Researcher: An arginine on a helix of UPF0102 protein HMPREF1556_01299, from Bacteroidota, meets both chains of an antibody Fv.

The target is: MDEHLQTGALGEELACRYLERKGYRILERNWHFGHKEVDIIAQWGETLIIAEVKTRGVGSHISARDSVALEKQEHLIRAANAYVRQHALDLEVRYDILALDLKEDGGYTIEHITSAFYPQLRSSRRSRATSRRSHR

The starting Fv is: VH: QVQLVQSGAEVKKPGASVKVSCKASGYTFTSNIMHWVRQAPGQGLEWMGWINTYSGLTNYAQKVQGRVTMTADTSTSTAYMDLRSLRSDDTAVYYCARDLSRYQMGVWGQGTTVTVSS VL: DIVMTQTPLSLSVTPGQPASISCKSSQSLVDTDGDNLLYWYLQKPGQPPQLLIYEASNRASGVPDRFSGSGSGTDFTLKISRVEAEDVGIYYCMQDIGLYITFGQGTKVEIK

This is the structural model for those sequences.
């Protein structure tokens, strides 16, 4: 079995256990929206949590925050909107990263980065030229 | 209510295998981890491992690695623990237990007595 | 594996008197958020274990307030302020900080 696949699956499991231990309620795991998936959808009080899990191997120096590209962020935002509409939820949405570092001795650590990014406010005005510039 | 109901007592010879079942009912889907814990007569609790009953991912205690296989059937909400190459010191009560939100091993089955004797 | 050491291994307590059980771990049980991943269970005679205390100091639902947990890092204590007959059984500490869960040896509490 591929070690990367086993490590990723273990990391996602440990992330779910961590969230449940911290009082989050897990709503979905590996939820599909189009051809992409959301690793974890959870609830914390009146907040819907869209969580991306990053599992780091020994010697990785990738920052958990820096590892979520803008394209991935946009996918997660669209997925969250779809999920909210499908389930008629009245919850605020928060986008989190769980960065797991698995140790050779059987230990591990989890860094939970809450509000790792925010939805970009889209301009829906008819002005094409102004919606993307510095001042409106 | 959440309940875990285990299979009945087993008597086995050394070298045989045993498969204990744990049927879950009345629970929510928020946690899929099922632990297996055993207790030899007059002894303390010994954790054997866990299975994610949805994905089939397992994590075994090092002491039983290689002799234990944990499986689950989501269609029947039943977890299984199969212990091979039984020895007399495997005589114990075997428990399944699951997490309940923040309660690590917050719900336990009634236990299954496995006796290994020649 | 993280070794969990309980003391004493046996207690005989006069009803209404306090009891105290120590649990020491071979490694820190503090996670990255500062929470202590230490749990206490009671196994009454003829019953499966039941959770009393989660994360070192929090009572599980339905657990009487005469039970309290304290400690941090590697040193933890379960206290029963006034022991009652239904408190008889074996008390276990348990850790879940790494990939492998371990229990203490157990402390048997009896009424004398």
């Amino acid at each position: 079995m591929d070690e990367h696949l086993q490590t990723g699956a273990l990391g996602e499991e440990l992330a779910c256990r961590y969230l449940e231990r911290k009082g989050y309620r897990i709503l979905e795991r590996n939820w599909h929206f189009g051809h992409k998936e959301v690793d974890i959808i959870a609830q914390w009080g009146e907040t819907l949590i869209i969580a991306e899990v990053k599992t780091r191997g020994v010697g990785s120096h990738i920052s958990a925050r820096d590892s979520v590209a803008l394209e991935k962020q946009e996918h997660l935002i669209r997925a969250a909107n779809a999920y909210v509409r499908q389930h008629a939820l009245d919850l605020e949405v928060r986008y989190d990263i769980l960065a797991l570092d698995l140790k050779e001795d059987g230990g591990y650590t989890i860094e939970h980065i809450t509000s790792a990014f925010y939805p970009q406010l889209r301009s829906s005005r008819r002005s094409r030229a102004t919606s993307r510039r510095s001042h409106r | 209510q959440v309940q875990l109901v285990q299979s009945g007592a087993e008597v086995k010879k050394p070298g045989a295998s045993v498969k204990v079942s744990c049927k879950a009912s009345g629970y929510t889907f928020t946690s899929n981890i099922m632990h297996w814990v055993r207790q030899a007569p007059g002894q303390g609790l010994e954790w054997m491992g866990w299975i994610n009953t949805y994905s089939g991912l397992t994590n075994y205690a090092q002491k039983v690695q290689g002799r234990v296989t944990m499986t689950a059937d989501t269609s029947t909400s039943t977890a299984y623990m199969d212990l091979r190459s039984l020895r007399s010191d495997d005589t114990a009560v075997y428990y399944c237990a699951r997490d309940l939100s923040r309660y690590q091993m917050g719900v336990w089955g009634q236990g299954t007595t496995v006796t290994v004797s020649s | 594996d993280i070794v969990m050491t309980q003391t004493p291994l046996s207690l005989s307590v006069t009803p209404g008197q306090p009891a105290s059980i120590s649990c020491k771990s071979s490694q820190s049980l503090v996670d990255t958020d500062g929470d202590n991943l230490l749990y206490w269970y009671l196994q009454k005679p003829g019953q499966p274990p039941q959770l009393l205390i989660y994360e070192a100091s929090n009572r599980a639902s339905g657990v009487p307030d005469r039970f309290s947990g304290s400690g941090s890092g590697t040193d933890f204590t379960l206290k029963i302020s006034r022991v009652e007959a239904e408190d008889v059984g074996i008390y276990y500490c348990m850790q879940d900080i790494g990939l492998y869960i371990t229990f203490g040896q157990g402390t048997k509490v009896e009424i004398k």

Modeller: That is R17. Target residues take no prefix, while H: and L: mark the heavy and light chains, each numbered sequentially. Every structure and outcome here is a computed prediction, with no binding measurements behind it.

Researcher: With the starting Fv as the baseline, can H:I33->M + H:Q104->T be regarded as beneficial?

Modeller: No, it is predicted to be severely detrimental. In the baseline, H:I33 in CDR-H1 rests against E13 and R17, and H:Q104 in CDR-H3 hydrogen-bonds to R17. The mutant cannot be placed reliably on the target, so its contacts are unknown and neither change can be singled out.

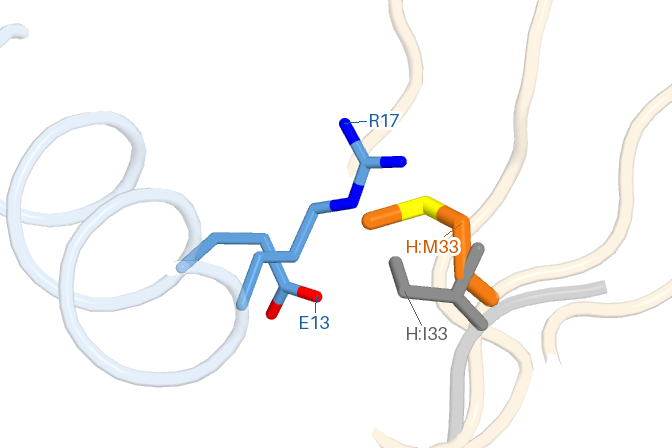
H:I33->M beside E13 and R17, with the old side chain gray, the new one orange and target residues blue. These views use one predicted model apiece and draw its polar contacts as dashes; the text counts only contacts that most of the models share.

Researcher: Should H:Q104->P bind worse than the baseline?

Modeller: No, it is expected to bind better, and it becomes the baseline. Proline gives up the hydrogen bond and only grazes R17, while H:R102 loses contact with G23. Those losses do not explain a gain, though proline's rigid ring may favor a useful shape of CDR-H3.

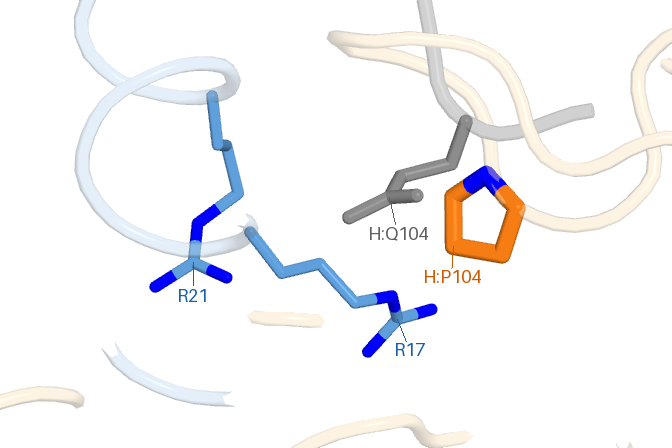
H:Q104->P with target residues R17 and R21.

Researcher: Does H:W50->I + L:D33->Y leave binding intact?

Modeller: No, predicted binding is badly impaired. H:W50 in CDR-H2 lies against L10 and E13, while L:D33 in CDR-L1 hydrogen-bonds to Y18 and forms a salt bridge with K22. No trustworthy arrangement emerges for the mutant. Losing the broad ring, the negative charge or both could be responsible.

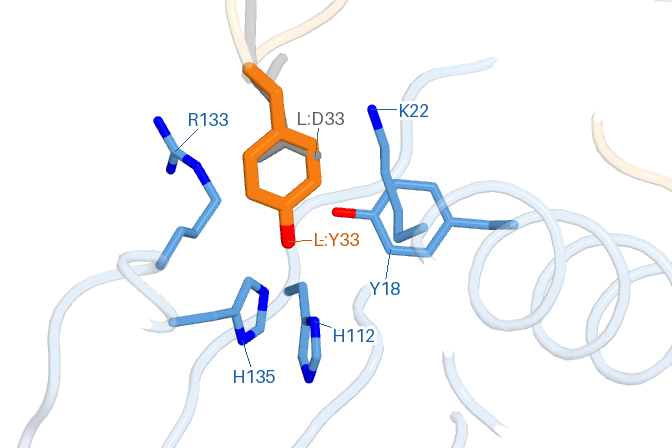
L:D33->Y laid onto the baseline's pose, with target residues Y18, K22 and H112.

Researcher: Imagine the baseline with only H:P104->L + L:D96->F. How does its affinity compare?

Modeller: Predicted affinity is lower. Leucine, like proline, hardly reaches R17. In CDR-L3, L:D96 trades its salt bridge to R17 for a phenyl ring lying against the arginine. The lost charge pairing is a plausible cost, despite a new hydrogen bond from H:S101 to E20, but removing the proline may also matter.

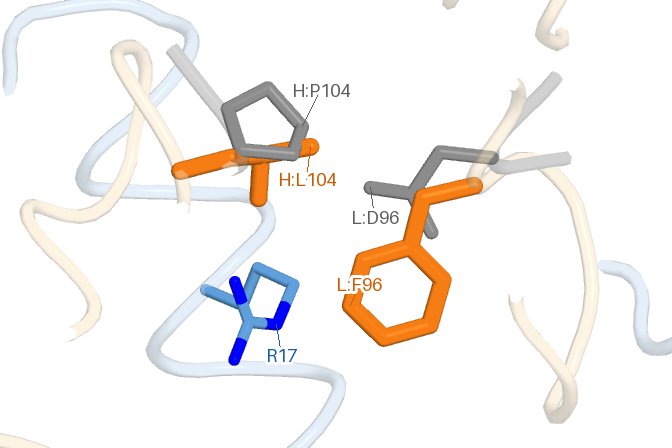
H:P104->L + L:D96->F around the target's R17.

Researcher: Tell me whether H:N52->D + H:R102->Q binds better or worse than the baseline.

Modeller: Far worse, by prediction. H:N52 in CDR-H2 hydrogen-bonds to E13. Aspartate instead puts a negative charge beside that glutamate, and the repulsion may outweigh its new salt bridge with R29. H:Q102 in CDR-H3 keeps the arginine's contact with R21, including the hydrogen bond to its backbone, while R21 switches its salt bridge from L:D31 to L:D96. Neither change is isolated here.

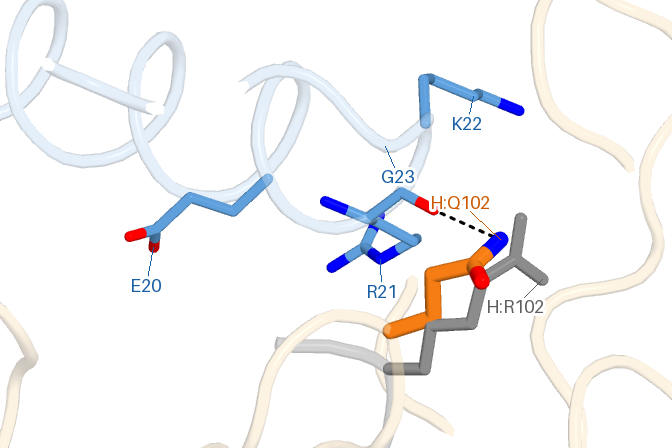
H:R102->Q beside target residues E20, R21, K22 and G23.

Researcher: What is the effect of L:D33->Q?

Modeller: Negative, in the prediction. Glutamine still touches Y18 but loses both the hydrogen bond to it and the salt bridge to K22. R21 also leaves L:D31 and L:L37 and pairs with L:D96. A longer, neutral amide seems a poor substitute for a short acid that serves both tyrosine and lysine.

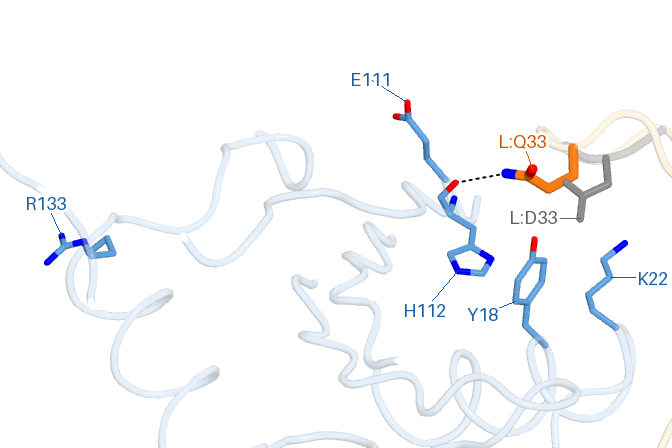
L:D33->Q with target residues including Y18 and K22.

Researcher: Can H:I33->S be regarded as beneficial?

Modeller: Yes, it is predicted to help, and it joins the baseline. Isoleucine only leans on E13, whereas serine donates a hydrogen bond to it. A small hydroxyl probably suits this charged neighbor better than a branched hydrocarbon does.

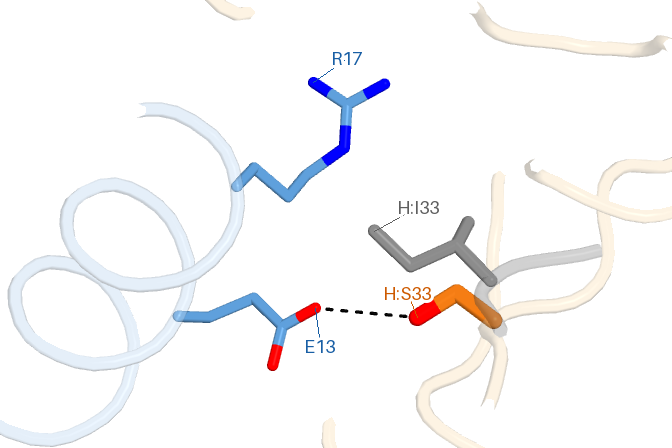
H:I33->S with target residues E13 and R17.

Researcher: Should H:N52->S + H:S101->G bind worse than that baseline?

Modeller: No, modelled binding is better, and both changes carry forward. H:S52 keeps the hydrogen bond to E13, and H:S55 gains one as H:S33 loses its own. H:Y54 now lies against R29 and hydrogen-bonds to its backbone. In CDR-H3, H:G101 makes only glancing contact, as serine does in that spot. The smaller H:S52 may let CDR-H2 settle closer, though the glycine could contribute too.

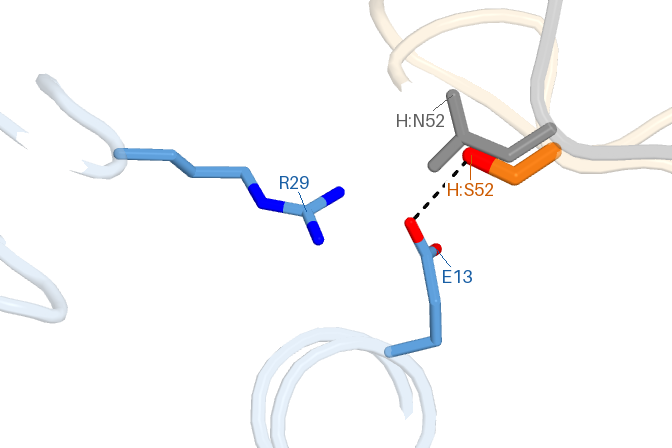
H:N52->S with target residues E13 and R29.

Researcher: Does H:S31->Y + H:Y54->D leave binding intact?

Modeller: No, it impairs predicted binding. Either side chain at H:31 in CDR-H1 merely brushes E20. H:Y54, however, rests on R29 and hydrogen-bonds to its backbone and to N30, while aspartate scarcely reaches R29 despite the opposite charge. H:S55 also loses its bond to E13, and H:S52 fits less closely there. The loosened CDR-H2 is the likelier cause, although the changes come together.

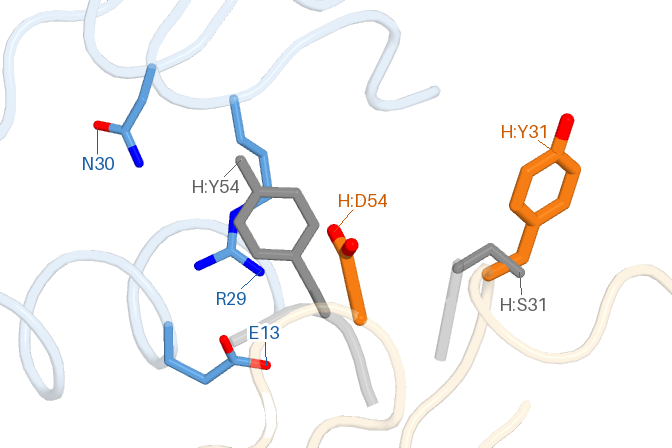
H:S31->Y + H:Y54->D with target residues E13, R29 and N30.

Researcher: Imagine a mutant that differs only by L:G98->T. How does its affinity compare?

Modeller: Predicted affinity is comparable, so the baseline keeps glycine. This CDR-L3 position skims the strand residues G106, G107 and Y108, and threonine settles against G107. There appears to be room for a side chain but little reward for this one.

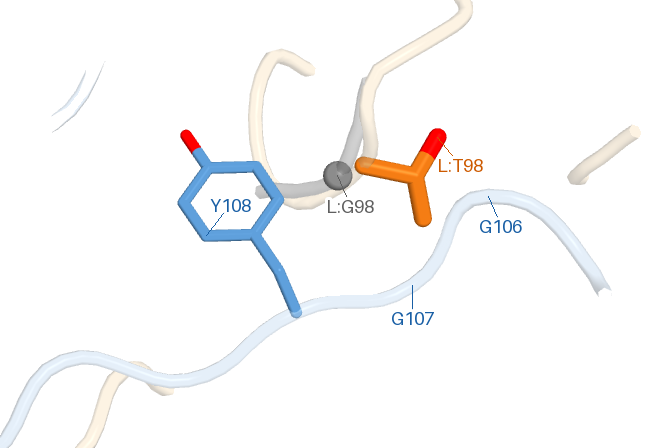
L:G98->T beside target residues G106, G107 and Y108.

Researcher: Tell me whether L:D33->W binds better or worse.

Modeller: Much worse, as modelled. Tryptophan keeps a hydrogen bond to Y18 and spreads across Y18, K22 and H112, but cannot form the K22 salt bridge. R21 again moves from L:D31 to L:D96. Together with the glutamine mutant, this suggests that charge matters more here than added surface, and the bulk may be a further burden.

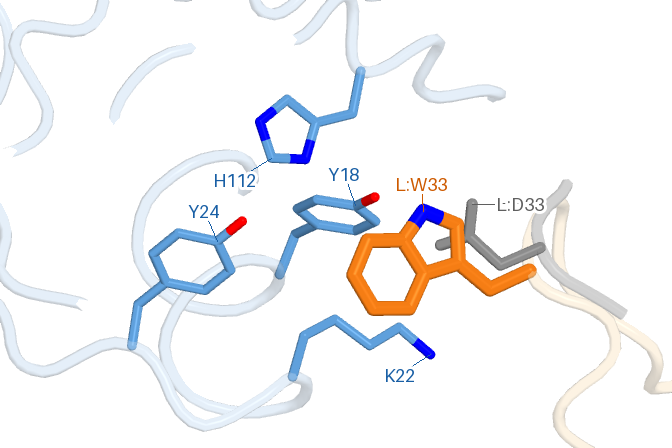
L:D33->W among target residues Y18, K22, Y24 and H112.

Researcher: What is the effect of H:D99->E + H:P104->E?

Modeller: Negative, by prediction. H:E99 in CDR-H3 preserves the aspartate's salt bridge to R17, and H:E104 adds another. H:N32 gains a hydrogen bond to E20, while L:D31 loses its bridge to R21. The contacts do not clearly explain the decline. Crowded acids or the loss of proline's rigidity might.

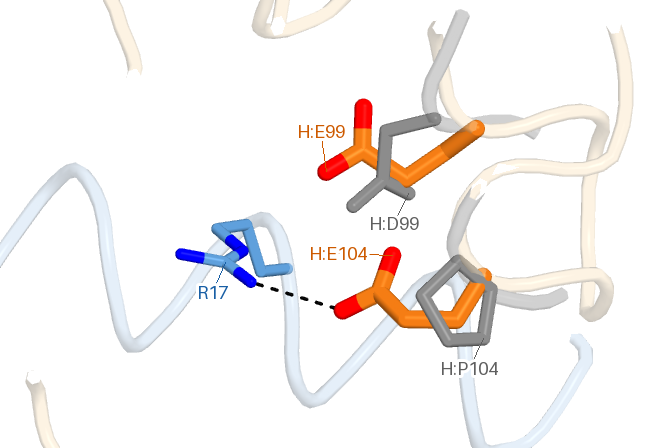
H:D99->E + H:P104->E around the target's R17.

Researcher: Can H:D99->K + H:P104->A be regarded as beneficial?

Modeller: No, it is computed to be detrimental. Neither new residue holds a lasting contact with the target, and R17 loses its salt bridges to both H:D99 and L:D96. A positive lysine plausibly disrupts the acidic pocket around the arginine, although the proline is gone here too.

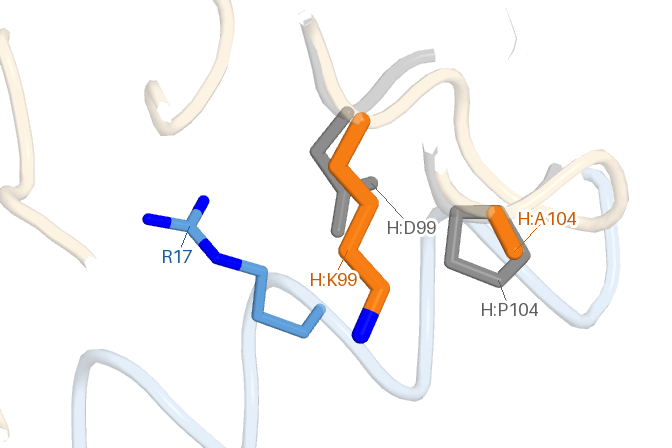
H:D99->K + H:P104->A around the target's R17.

Researcher: Should H:L57->H + H:R102->H bind worse than the baseline?

Modeller: Yes, it is expected to bind worse. H:L57 in CDR-H2 covers A9, L10 and E13 on the helix, and the more polar histidine loses A9. H:102 stays marginal with either side chain, while H:G101 gains a backbone hydrogen bond with R21. A poorer nonpolar fit at H:57 is a reasonable guess, but the pair leaves it unproven.

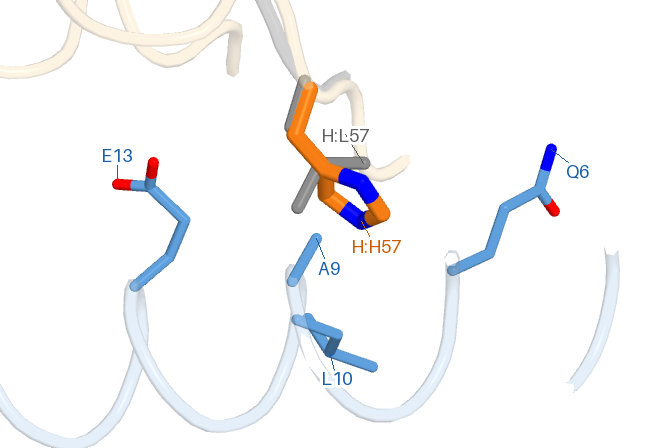
H:L57->H with target residues Q6, A9, L10 and E13.

Researcher: Does L:D31->E leave binding intact?

Modeller: Yes, predicted binding is essentially untouched, and the baseline stays. The longer acid in CDR-L1 keeps the salt bridges to R21 and K22 and also reaches Y18. L:E55 gains contact with R21, while L:D33 loses its hydrogen bond to Y18 and its close fit against K22. With the charge preserved, these shifts may cancel.

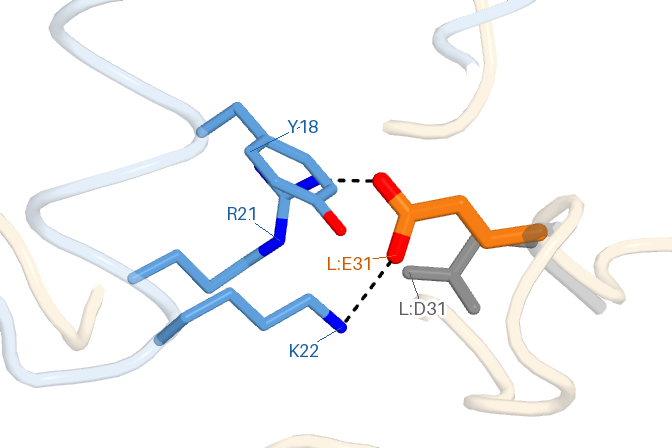
L:D31->E with target residues Y18, R21 and K22.

Researcher: Which design ranks best overall?

Modeller: The one carrying H:I33->S + H:N52->S + H:S101->G + H:Q104->P. It is predicted to bind far better than the start, and its interface is modelled with confidence.

Its sequence is: VH: QVQLVQSGAEVKKPGASVKVSCKASGYTFTSNSMHWVRQAPGQGLEWMGWISTYSGLTNYAQKVQGRVTMTADTSTSTAYMDLRSLRSDDTAVYYCARDLGRYPMGVWGQGTTVTVSS VL: DIVMTQTPLSLSVTPGQPASISCKSSQSLVDTDGDNLLYWYLQKPGQPPQLLIYEASNRASGVPDRFSGSGSGTDFTLKISRVEAEDVGIYYCMQDIGLYITFGQGTKVEIK

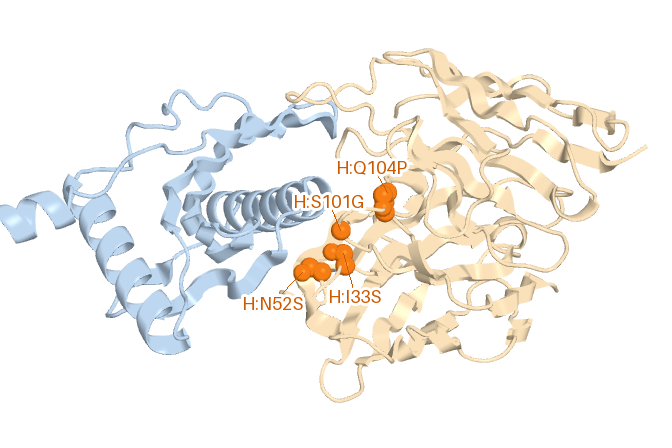
The whole final complex, with the target pale blue, the binder pale orange and side chains that differ from the start as orange spheres.

Researcher: What does this target want from a binder?

Modeller: The predictions favor acids facing its basic helix residues: H:D99 and L:D96 at R17, L:D31 at R21 and K22, and L:D33 and L:D35 at K22. Glutamate serves about equally at L:31, but L:33 prefers aspartate to glutamine or tryptophan.

Around E13 they favor small, neutral hydrogen-bond donors, with serines at H:33, H:52 and H:55, while the aromatic H:Y54 engages R29 and N30. The nonpolar H:W50, H:L57 and L:L99 cover the patch around L10. L:L99 and L:T32 also bond to the backbone of G106 and I110 respectively, though no mutant tests them. In CDR-H3, proline is preferred at H:104 despite minimal contact.

They argue against designs that put an acid beside E13, remove or reverse the charges facing R17 and K22, or strip the aromatic rings from CDR-H2, although much of that evidence comes from paired changes. Extra contacts alone, even salt bridges, do not ensure better predicted binding.